The starting design was a nanobody of 119 residues that had no reliably modelled position on its target, a bacterial DUF222 domain-containing protein. All structures and binding outcomes described here were computed, and none was tested by experiment.

Target sequence: MARSVERMIGYGKLLADLAESGCPVCRGSVGAAARYLESLLWENVNDAEVREGLRRDHGFCREHSLALLQVAAARSEALGVAILYEDLLDHIEQEIVTVGASSRRRPSRSWLNMRSGPSCRACTVADDVAVNYLRIIATSEPDTDLDRHLGGAALCFPHFSRGLEIRGLDHERLEAVYLRGSVSIRAELRRLIDHADYRRADEPLGNEKDAWARAVHLVVGSPVYGAVAESGS

Starting nanobody: EVQLVESGGGLVQPGGSLRLSCAASGFTFSNYDMSWVRQAPGKGLEWVSYINDKGDVANYADSVKGRFTISRDNSKNTLYLQMNSLRAEDTASYYCARLSLVLPEIDVWGQGTLVTVSS

Here is the predicted structure of the unmutated complex.
């Protein structure tokens, strides 16, 4: 497989996600997780490897389990959820019975592994997209076409922080991209505050109107479910 | 079984037009970003175009920009490539490609359809 083809595809996907305001990494990663959950319900409920993975993980993390319910509701795909969870609940029940029968006094290592793990399969999908996007962003140079597309974006703090965990990336470049967006939003917040305090009601606000919400998302990222499309679109 | 089947290739004169189609089956087509990739005889793979799952964002290689248009019809599970102002250097096998949900990589390829641009 040609690596240049894959790089151009990744760049194309990132450009699509840069077309809207907010964090492009959030948009790409949350969207991919949502599409994965939808594909799972439509195409993969009977796949043995998928089912084994869900048994091992006890389903999805809380946030992606809630997203799965919304995806299912939007597509009227209750049967897919029922098939997966009948199997999953049976598996968990058998684990409980087995632990009770074999260790009346102490939890086994199996029980310790049943608690919430570091990530679920949908978290992995989201993170893989985020890592790919962060690699592309870290290769951006000032005054290039990519840099100009990034100029309107706001890399969120959680994805910036994730980028600092990735060895071999240009961390100074990621910092520069984050700070540019952060400084811009903070200036918009100052203008919003000044407008409210001074009571200049006859002066219209521009893009500052929603800066307060964009600032919250800059700090915490986009909600996992909020990127899932609603019916009617 | 997941399949991508291209059609619409053939022999065309320089300056002519062709429309390639790719029929998708065995998966939820509307969930996947798609691409066209081509391979000229004796050459490596060359990315041609990308379209997102909704069909509202498309990108093109510089060599085809302005001449080719990618589109999709999610109700018919079909990807298209409209090729105008064809040139001899557009002679290649054209592949329909499904992009992975996880990484920006191709996880399903079509068989390809040959386009020959010759006098």
């Amino acid at each position: 497989m040609a690596r240049s083809v894959e790089r151009m595809i990744g760049y194309g996907k990132l450009l699509a996600d840069l077309a809207e305001s907010g964090c492009p990494v959030c948009r790409g990663s949350v969207g991919a997780a949502a599409r994965y959950l939808e594909s799972l319900l439509w195409e993969n409920v009977n796949d043995a490897e998928v089912r084994e993975g869900l048994r091992r993980d006890h389903g999805f993390c809380r946030e992606h389990s809630l997203a799965l319910l919304q995806v299912a509701a939007a597509r009227s795909e209750a049967l897919g959820v029922a098939i997966l969870y009948e199997d999953l609940l049976d598996h968990i029940e058998q684990e409980i019975v087995t632990v009770g029968a074999s260790s009346r006094r102490r939890p086994s290592r199996s029980w310790l592994n049943m608690r919430s793990g570091p990530s679920c399969r949908a978290c992995t999908v989201a993170d893989d997209v985020a890592v790919n996007y962060l690699r592309i962003i870290a290769t951006s140079e000032p005054d290039t076409d990519l840099d100009r597309h990034l100029g309107g974006a706001a890399l969120c703090f959680p994805h910036f922080s994730r980028g600092l965990e990735i060895r071999g990336l240009d961390h100074e470049r990621l910092e520069a991209v984050y700070l540019r967006g952060s400084v811009s939003i903070r200036a918009e917040l100052r203008r919003l505050i000044d407008h409210a305090d001074y009571r200049r009601a006859d002066e219209p606000l521009g893009n500052e109107k929603d800066a307060w919400a964009r600032a919250v998302h800059l700090v915490v990222g986009s909600p996992v479910y909020g990127a899932v499309a609603e019916s009617g679109s | 079984e997941v399949q991508l089947v291209e059609s619409g290739g053939g022999l065309v004169q320089p300056g002519g037009s062709l429309r390639l189609s790719c029929a998708a089956s065995g998966f939820t087509f509307s969930n996947y970003d798609m691409s066209w990739v081509r391979q000229a005889p004796g050459k490596g793979l060359e990315w041609v175009s990308y379209i997102n799952d909704k069909g509202d964002v498309a990108n093109y290689a510089d060599s085809v920009k302005g001449r080719f248009t990618i589109s999709r019809d999610n109700s018919k599970n079909t990807l298209y490539l409209q090729m105008n102002s064809l040139r001899a250097e557009d002679t290649a096998s054209y592949y329909c490609a499904r992009l992975s949900l996880v990484l920006p990589e191709i996880d399903v390829w079509g068989q390809g359809t040959l386009v020959t641009v010759s006098s």

Residues are numbered sequentially along each chain, without an antibody numbering scheme. Each candidate carried one or more swaps in the nanobody and was compared with the reference, the best design up to that point.

The first candidate combined p.Phe27Leu in CDR1 with p.Pro104Arg in CDR3, and its predicted affinity was lower. It lost an aromatic ring from one loop and traded a rigid proline for a flexible, positive side chain in the other. Neither design had a dependable placement, so no contact could explain the decline.

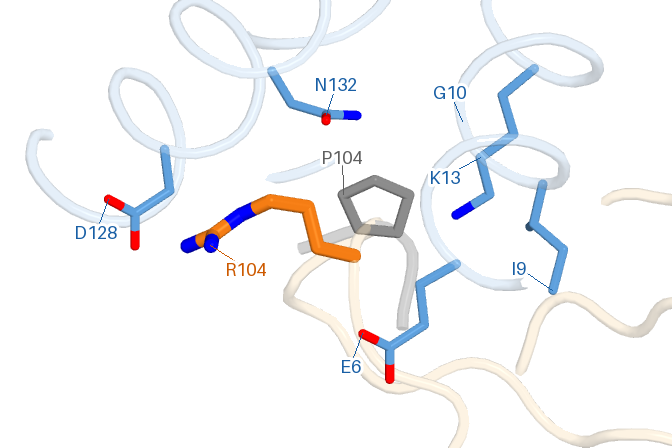
The p.Pro104Arg swap near target Glu6, Ile9 and Asp128, with the old side chain gray, the new one orange and target residues blue. The close-ups each come from a single predicted structure, whose polar contacts are dashed; the discussion ignores those that don't recur across predictions.

With p.Thr28Asp in CDR1, predicted affinity was essentially unchanged. The added negative charge left the nanobody's position unresolved, and the swap was not kept.

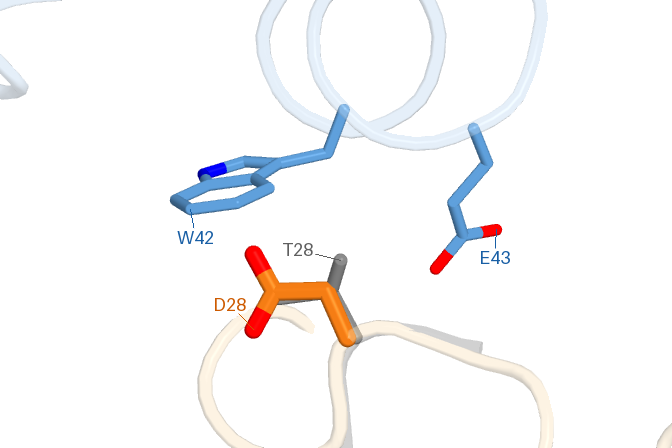
The p.Thr28Asp swap with target Trp42 and Glu43.

The CDR1 pair p.Asn31Gln and p.Tyr32His also made no appreciable difference to predicted affinity. A longer amide and a smaller, more polar ring did not settle the binding mode, and the starting design remained the reference.

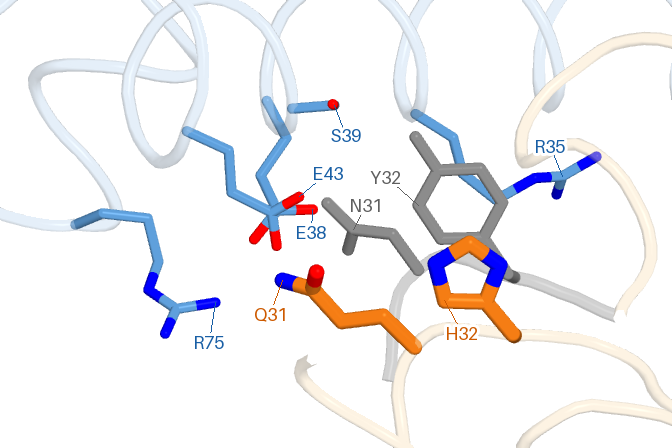
The p.Asn31Gln and p.Tyr32His swaps with target Arg35, Glu38 and Glu43.

In CDR3, p.Leu101Gln, p.Val102Ile and p.Glu105Thr together lowered predicted affinity. They added an amide, enlarged a branched side chain and removed a charge, but the complex remained too uncertain to show which mattered.

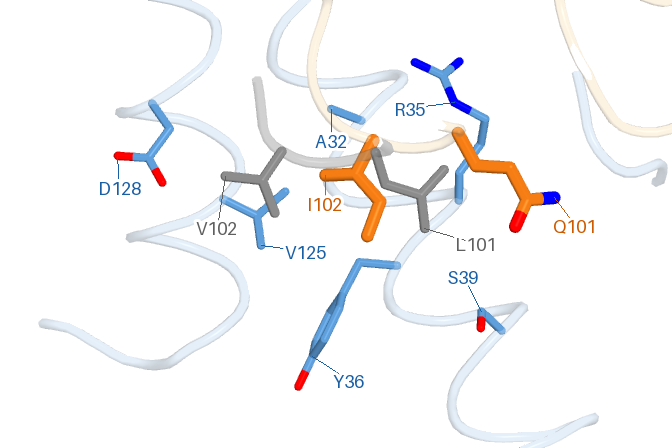
The p.Leu101Gln and p.Val102Ile swaps with target Arg35, Tyr36 and Val125.

Predicted affinity was lower with p.Leu99Arg alone. A positive charge seemed less suitable than a hydrophobic group at this CDR3 position, although there were no trustworthy contacts to show why.

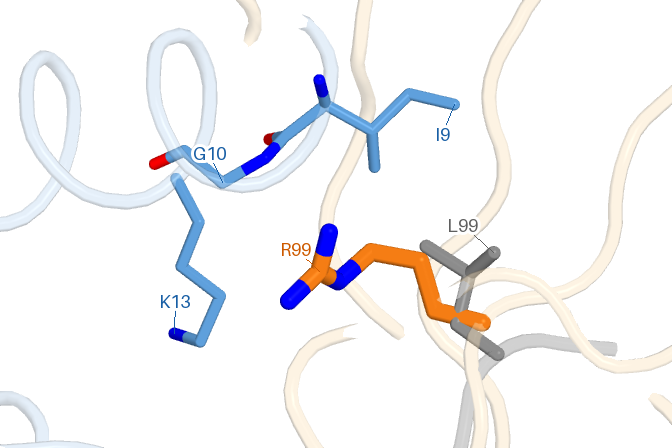
The p.Leu99Arg swap with target Ile9, Gly10 and Lys13.

A candidate carrying p.Tyr32Asp and p.Ser35Gly in CDR1 and p.Pro104Ile in CDR3 likewise had lower predicted affinity. Gaining glycine and losing proline may have loosened the loops, but the placement was again too doubtful to tell. The reference was still the starting design.

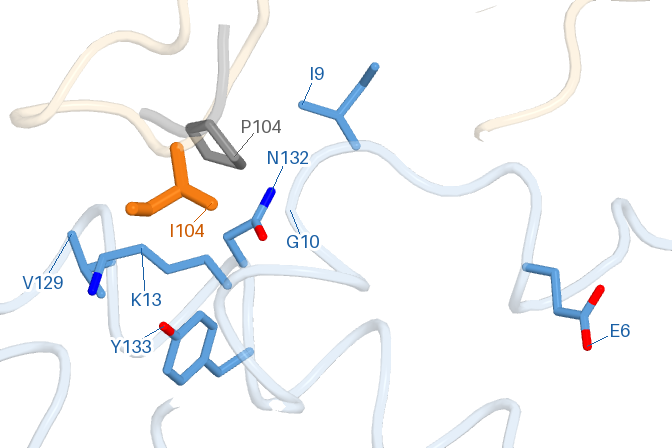
The p.Pro104Ile swap with target Ile9, Val129 and Asn132.

Combining p.Tyr50Phe in CDR2 with p.Leu99Val and p.Leu101Gln in CDR3 gave much higher predicted affinity, and this candidate became the reference. The nanobody now sat in a defined position against the target's helices. Its Phe50, lacking the tyrosine hydroxyl, lay against target Gly12 and Lys13, while its shorter Val99 met target Ile9 and Lys13. Binder Gln101 rested against target Arg35 and formed a backbone hydrogen bond with it.

A helical glycine leaves a shallow patch that could suit a flat, nonpolar ring, and valine is a natural partner for isoleucine. The gain nevertheless belonged to the three swaps jointly, since none was tried alone.

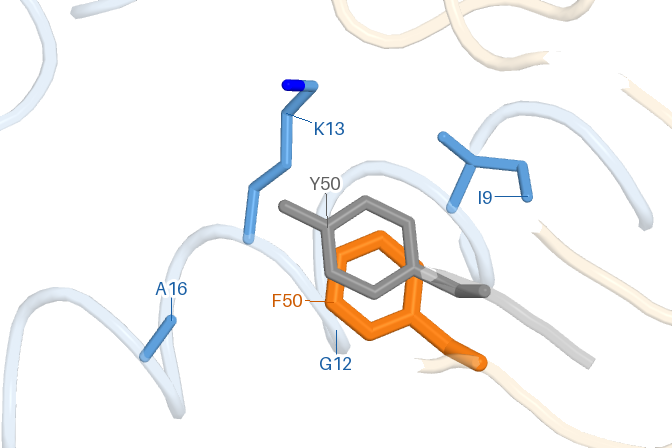
The p.Tyr50Phe swap with target Ile9, Gly12, Lys13 and Ala16.

When p.Phe50Leu and p.Asn59Asp in CDR2 accompanied the reversion p.Val99Leu, predicted affinity was much lower. In the reference, binder Asn59 had touched target Leu15, on the same helix that binder Phe50 and Val99 engaged. With all three altered, the defined placement disappeared, and the loss could not be assigned to any one swap.

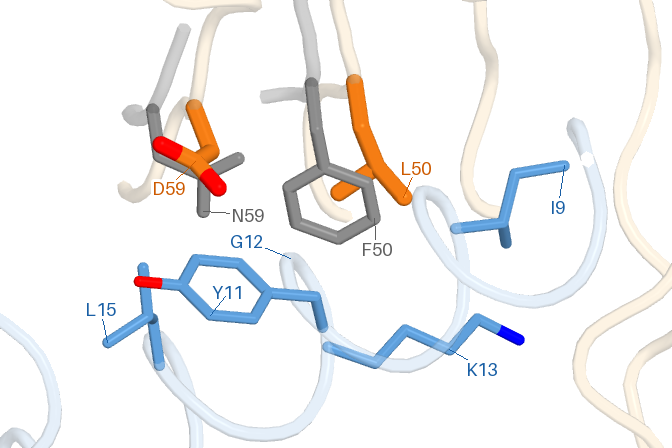
The p.Phe50Leu and p.Asn59Asp swaps with target Gly12, Lys13 and Leu15.

On its own, p.Phe50His sharply lowered predicted affinity. Where phenylalanine had covered target Gly12 and Lys13, histidine left the nanobody without a reliable position. Its ring is smaller and more polar, which suggested that flatness alone was insufficient for this patch.

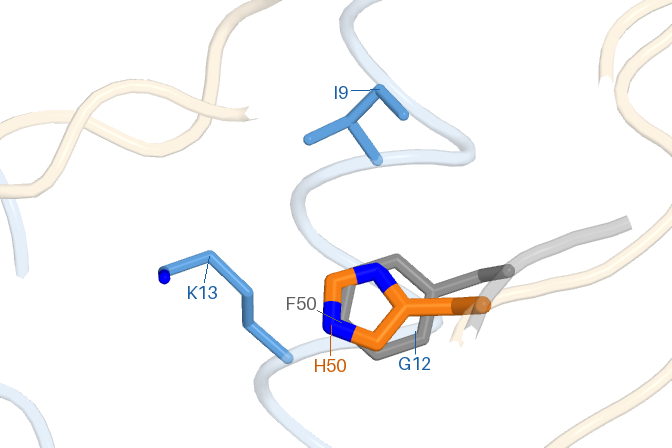
The p.Phe50His swap with target Ile9, Gly12 and Lys13.

The set of p.Asp33Gln in CDR1 with p.Phe50Asp and p.Asn59Ala in CDR2 also gave far lower predicted affinity. Binder Asp33 had formed a salt bridge with target Lys13, whereas neutral Gln33 only grazed target Ile9, Gly12 and Lys13. Binder Asp50 made marginal contact with target Met8, Ile9 and Gly12, and the short Ala59 scarcely reached target Gly12 and Leu15. Losing both a charge pair and close packing plausibly accounted for the drop, though their shares were unknown.

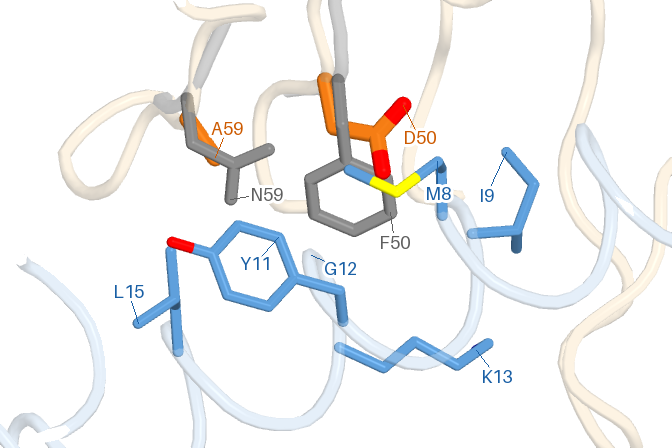
The p.Phe50Asp and p.Asn59Ala swaps with target Met8, Ile9, Gly12 and Leu15.

With p.Phe50Trp, predicted affinity was again much lower, and the reference kept Phe50. The contacts with target Gly12 and Lys13 gave way to an uncertain placement, perhaps because the double ring was too bulky. Taken with the histidine result, this pointed to a site selective for both size and polarity.

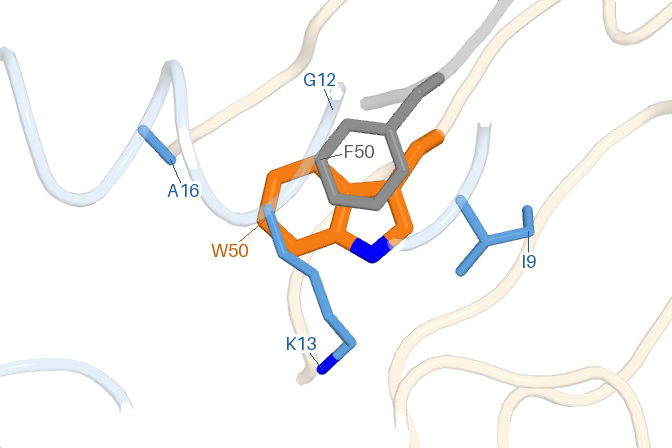
The p.Phe50Trp swap with target Gly12, Lys13 and Ala16.

The adjacent CDR3 swaps p.Val102Ile and p.Leu103Trp yielded higher predicted affinity, and both were carried forward. Binder Val102 had contacted target Tyr36 and Val125, while Ile102 lay against target Arg35 and Tyr36. Binder Leu103 had only skimmed target Lys13, Val125, Asp128 and Val129, but Trp103 settled onto Val125. The larger hydrophobic side chains probably filled the space against these helices more fully, although their contributions were not separated.

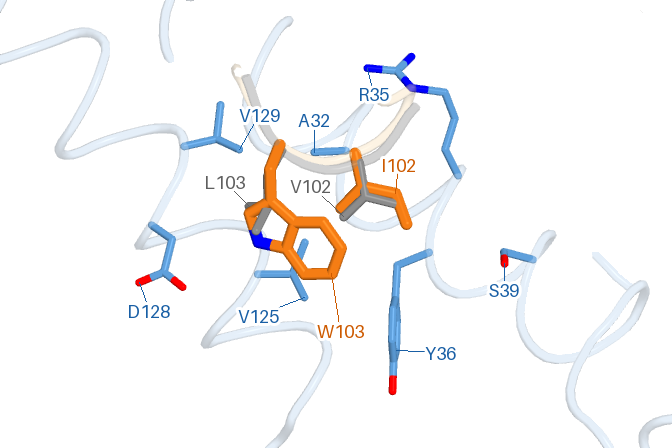
The p.Val102Ile and p.Leu103Trp swaps with target Arg35, Tyr36 and Val125.

In the same loop, p.Ser100His raised predicted affinity and gave a new reference. Histidine kept the backbone hydrogen bond that serine had made to target Lys13, and the differences appeared elsewhere. Binder Ile102 gained contact with target Val125, and binder Pro104 exchanged target Asn132 for Ile9. Meanwhile, binder Val99 lost touch with target Lys13, as did binder Ile106 with target Ile9. The loop may have shifted into a better fit, but these mixed changes did not clearly explain the gain.

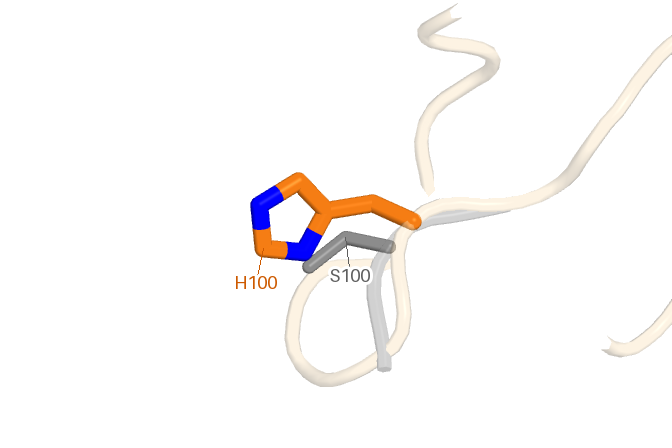
The p.Ser100His swap, with no target residue near enough to be drawn.

After p.Glu105Thr in CDR3, predicted affinity stayed about level. Binder Glu105 had lain against target Glu6, bringing two negative charges close together, and threonine kept the contact without the charge. The repulsion may therefore have cost little, and the reference retained glutamate.

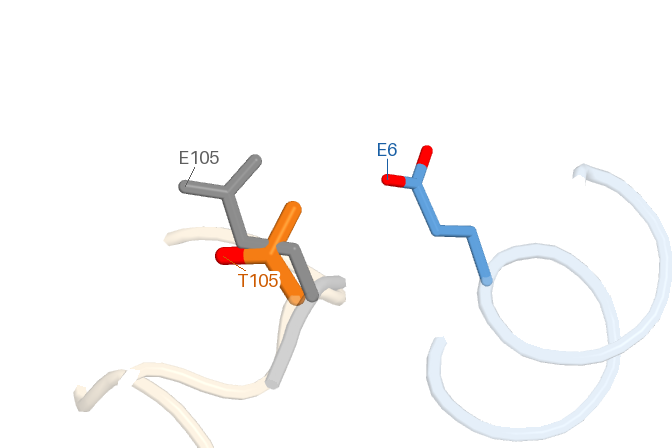
The p.Glu105Thr swap with target Glu6.

The CDR3 swap p.Gln101Pro left predicted affinity much as it was and was not adopted. Proline preserved the backbone hydrogen bond to target Arg35 but no longer nestled against that residue, and binder Ile102 lost its contact with target Val125. This tolerance suggested that the glutamine side chain itself was dispensable.

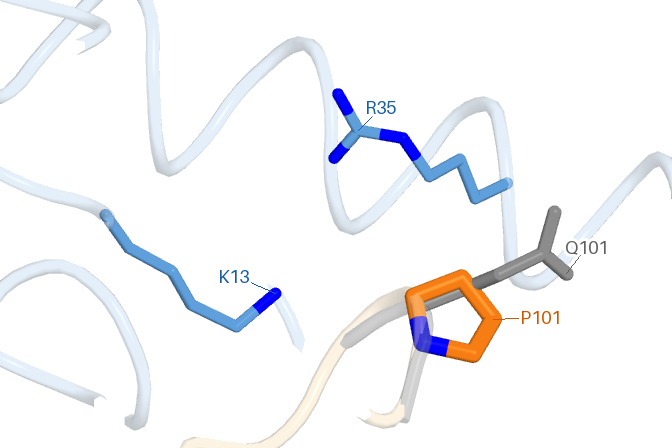
The p.Gln101Pro swap with target Lys13 and Arg35.

The best design overall carried p.Tyr50Phe, p.Leu99Val, p.Ser100His, p.Leu101Gln, p.Val102Ile and p.Leu103Trp. Its interface was modelled with confidence, and its predicted affinity was much higher than that of the starting design.

Final nanobody: EVQLVESGGGLVQPGGSLRLSCAASGFTFSNYDMSWVRQAPGKGLEWVSFINDKGDVANYADSVKGRFTISRDNSKNTLYLQMNSLRAEDTASYYCARVHQIWPEIDVWGQGTLVTVSS

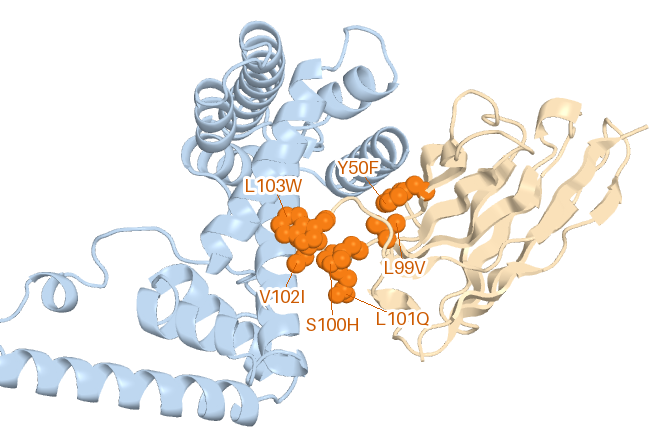
The whole final complex, with the target pale blue, the nanobody pale orange and side chains that differ from the start as orange spheres.

The predictions favored a binder that covered the target helix around Gly12 with largely nonpolar contacts and complementary charges. The clearest preference was for phenylalanine at binder position 50, over target Gly12 and Lys13, while the acidic binder Asp33 paired with that same lysine. Along the helix, framework Trp47 met target Val5 and Met8, and CDR2 residues Asn52, Val57 and Asn59 together covered target Tyr11, Leu15 and Ala16. Binder Lys54 and Lys65 formed salt bridges with target Glu20 and Asp145, respectively, although neither was varied.

In CDR3, the favored design placed compact Val99 and Pro104 on target Ile9 and used backbone hydrogen bonds from His100 and Gln101 to target Lys13 and Arg35. Histidine was preferred to serine at position 100, whereas position 101 tolerated proline and position 105 tolerated threonine. Bulky hydrophobic residues completed the interface, with binder Ile102 on target Arg35, Tyr36 and Val125, and binder Trp103 on target Val125, Asp128 and Val129. The predictions argued most strongly against a more polar or larger ring at binder position 50. With less certainty, they also disfavored arginine at position 99 and combinations that gave up the contacts of binder Asp33, Asn59 or Val99 along with Phe50.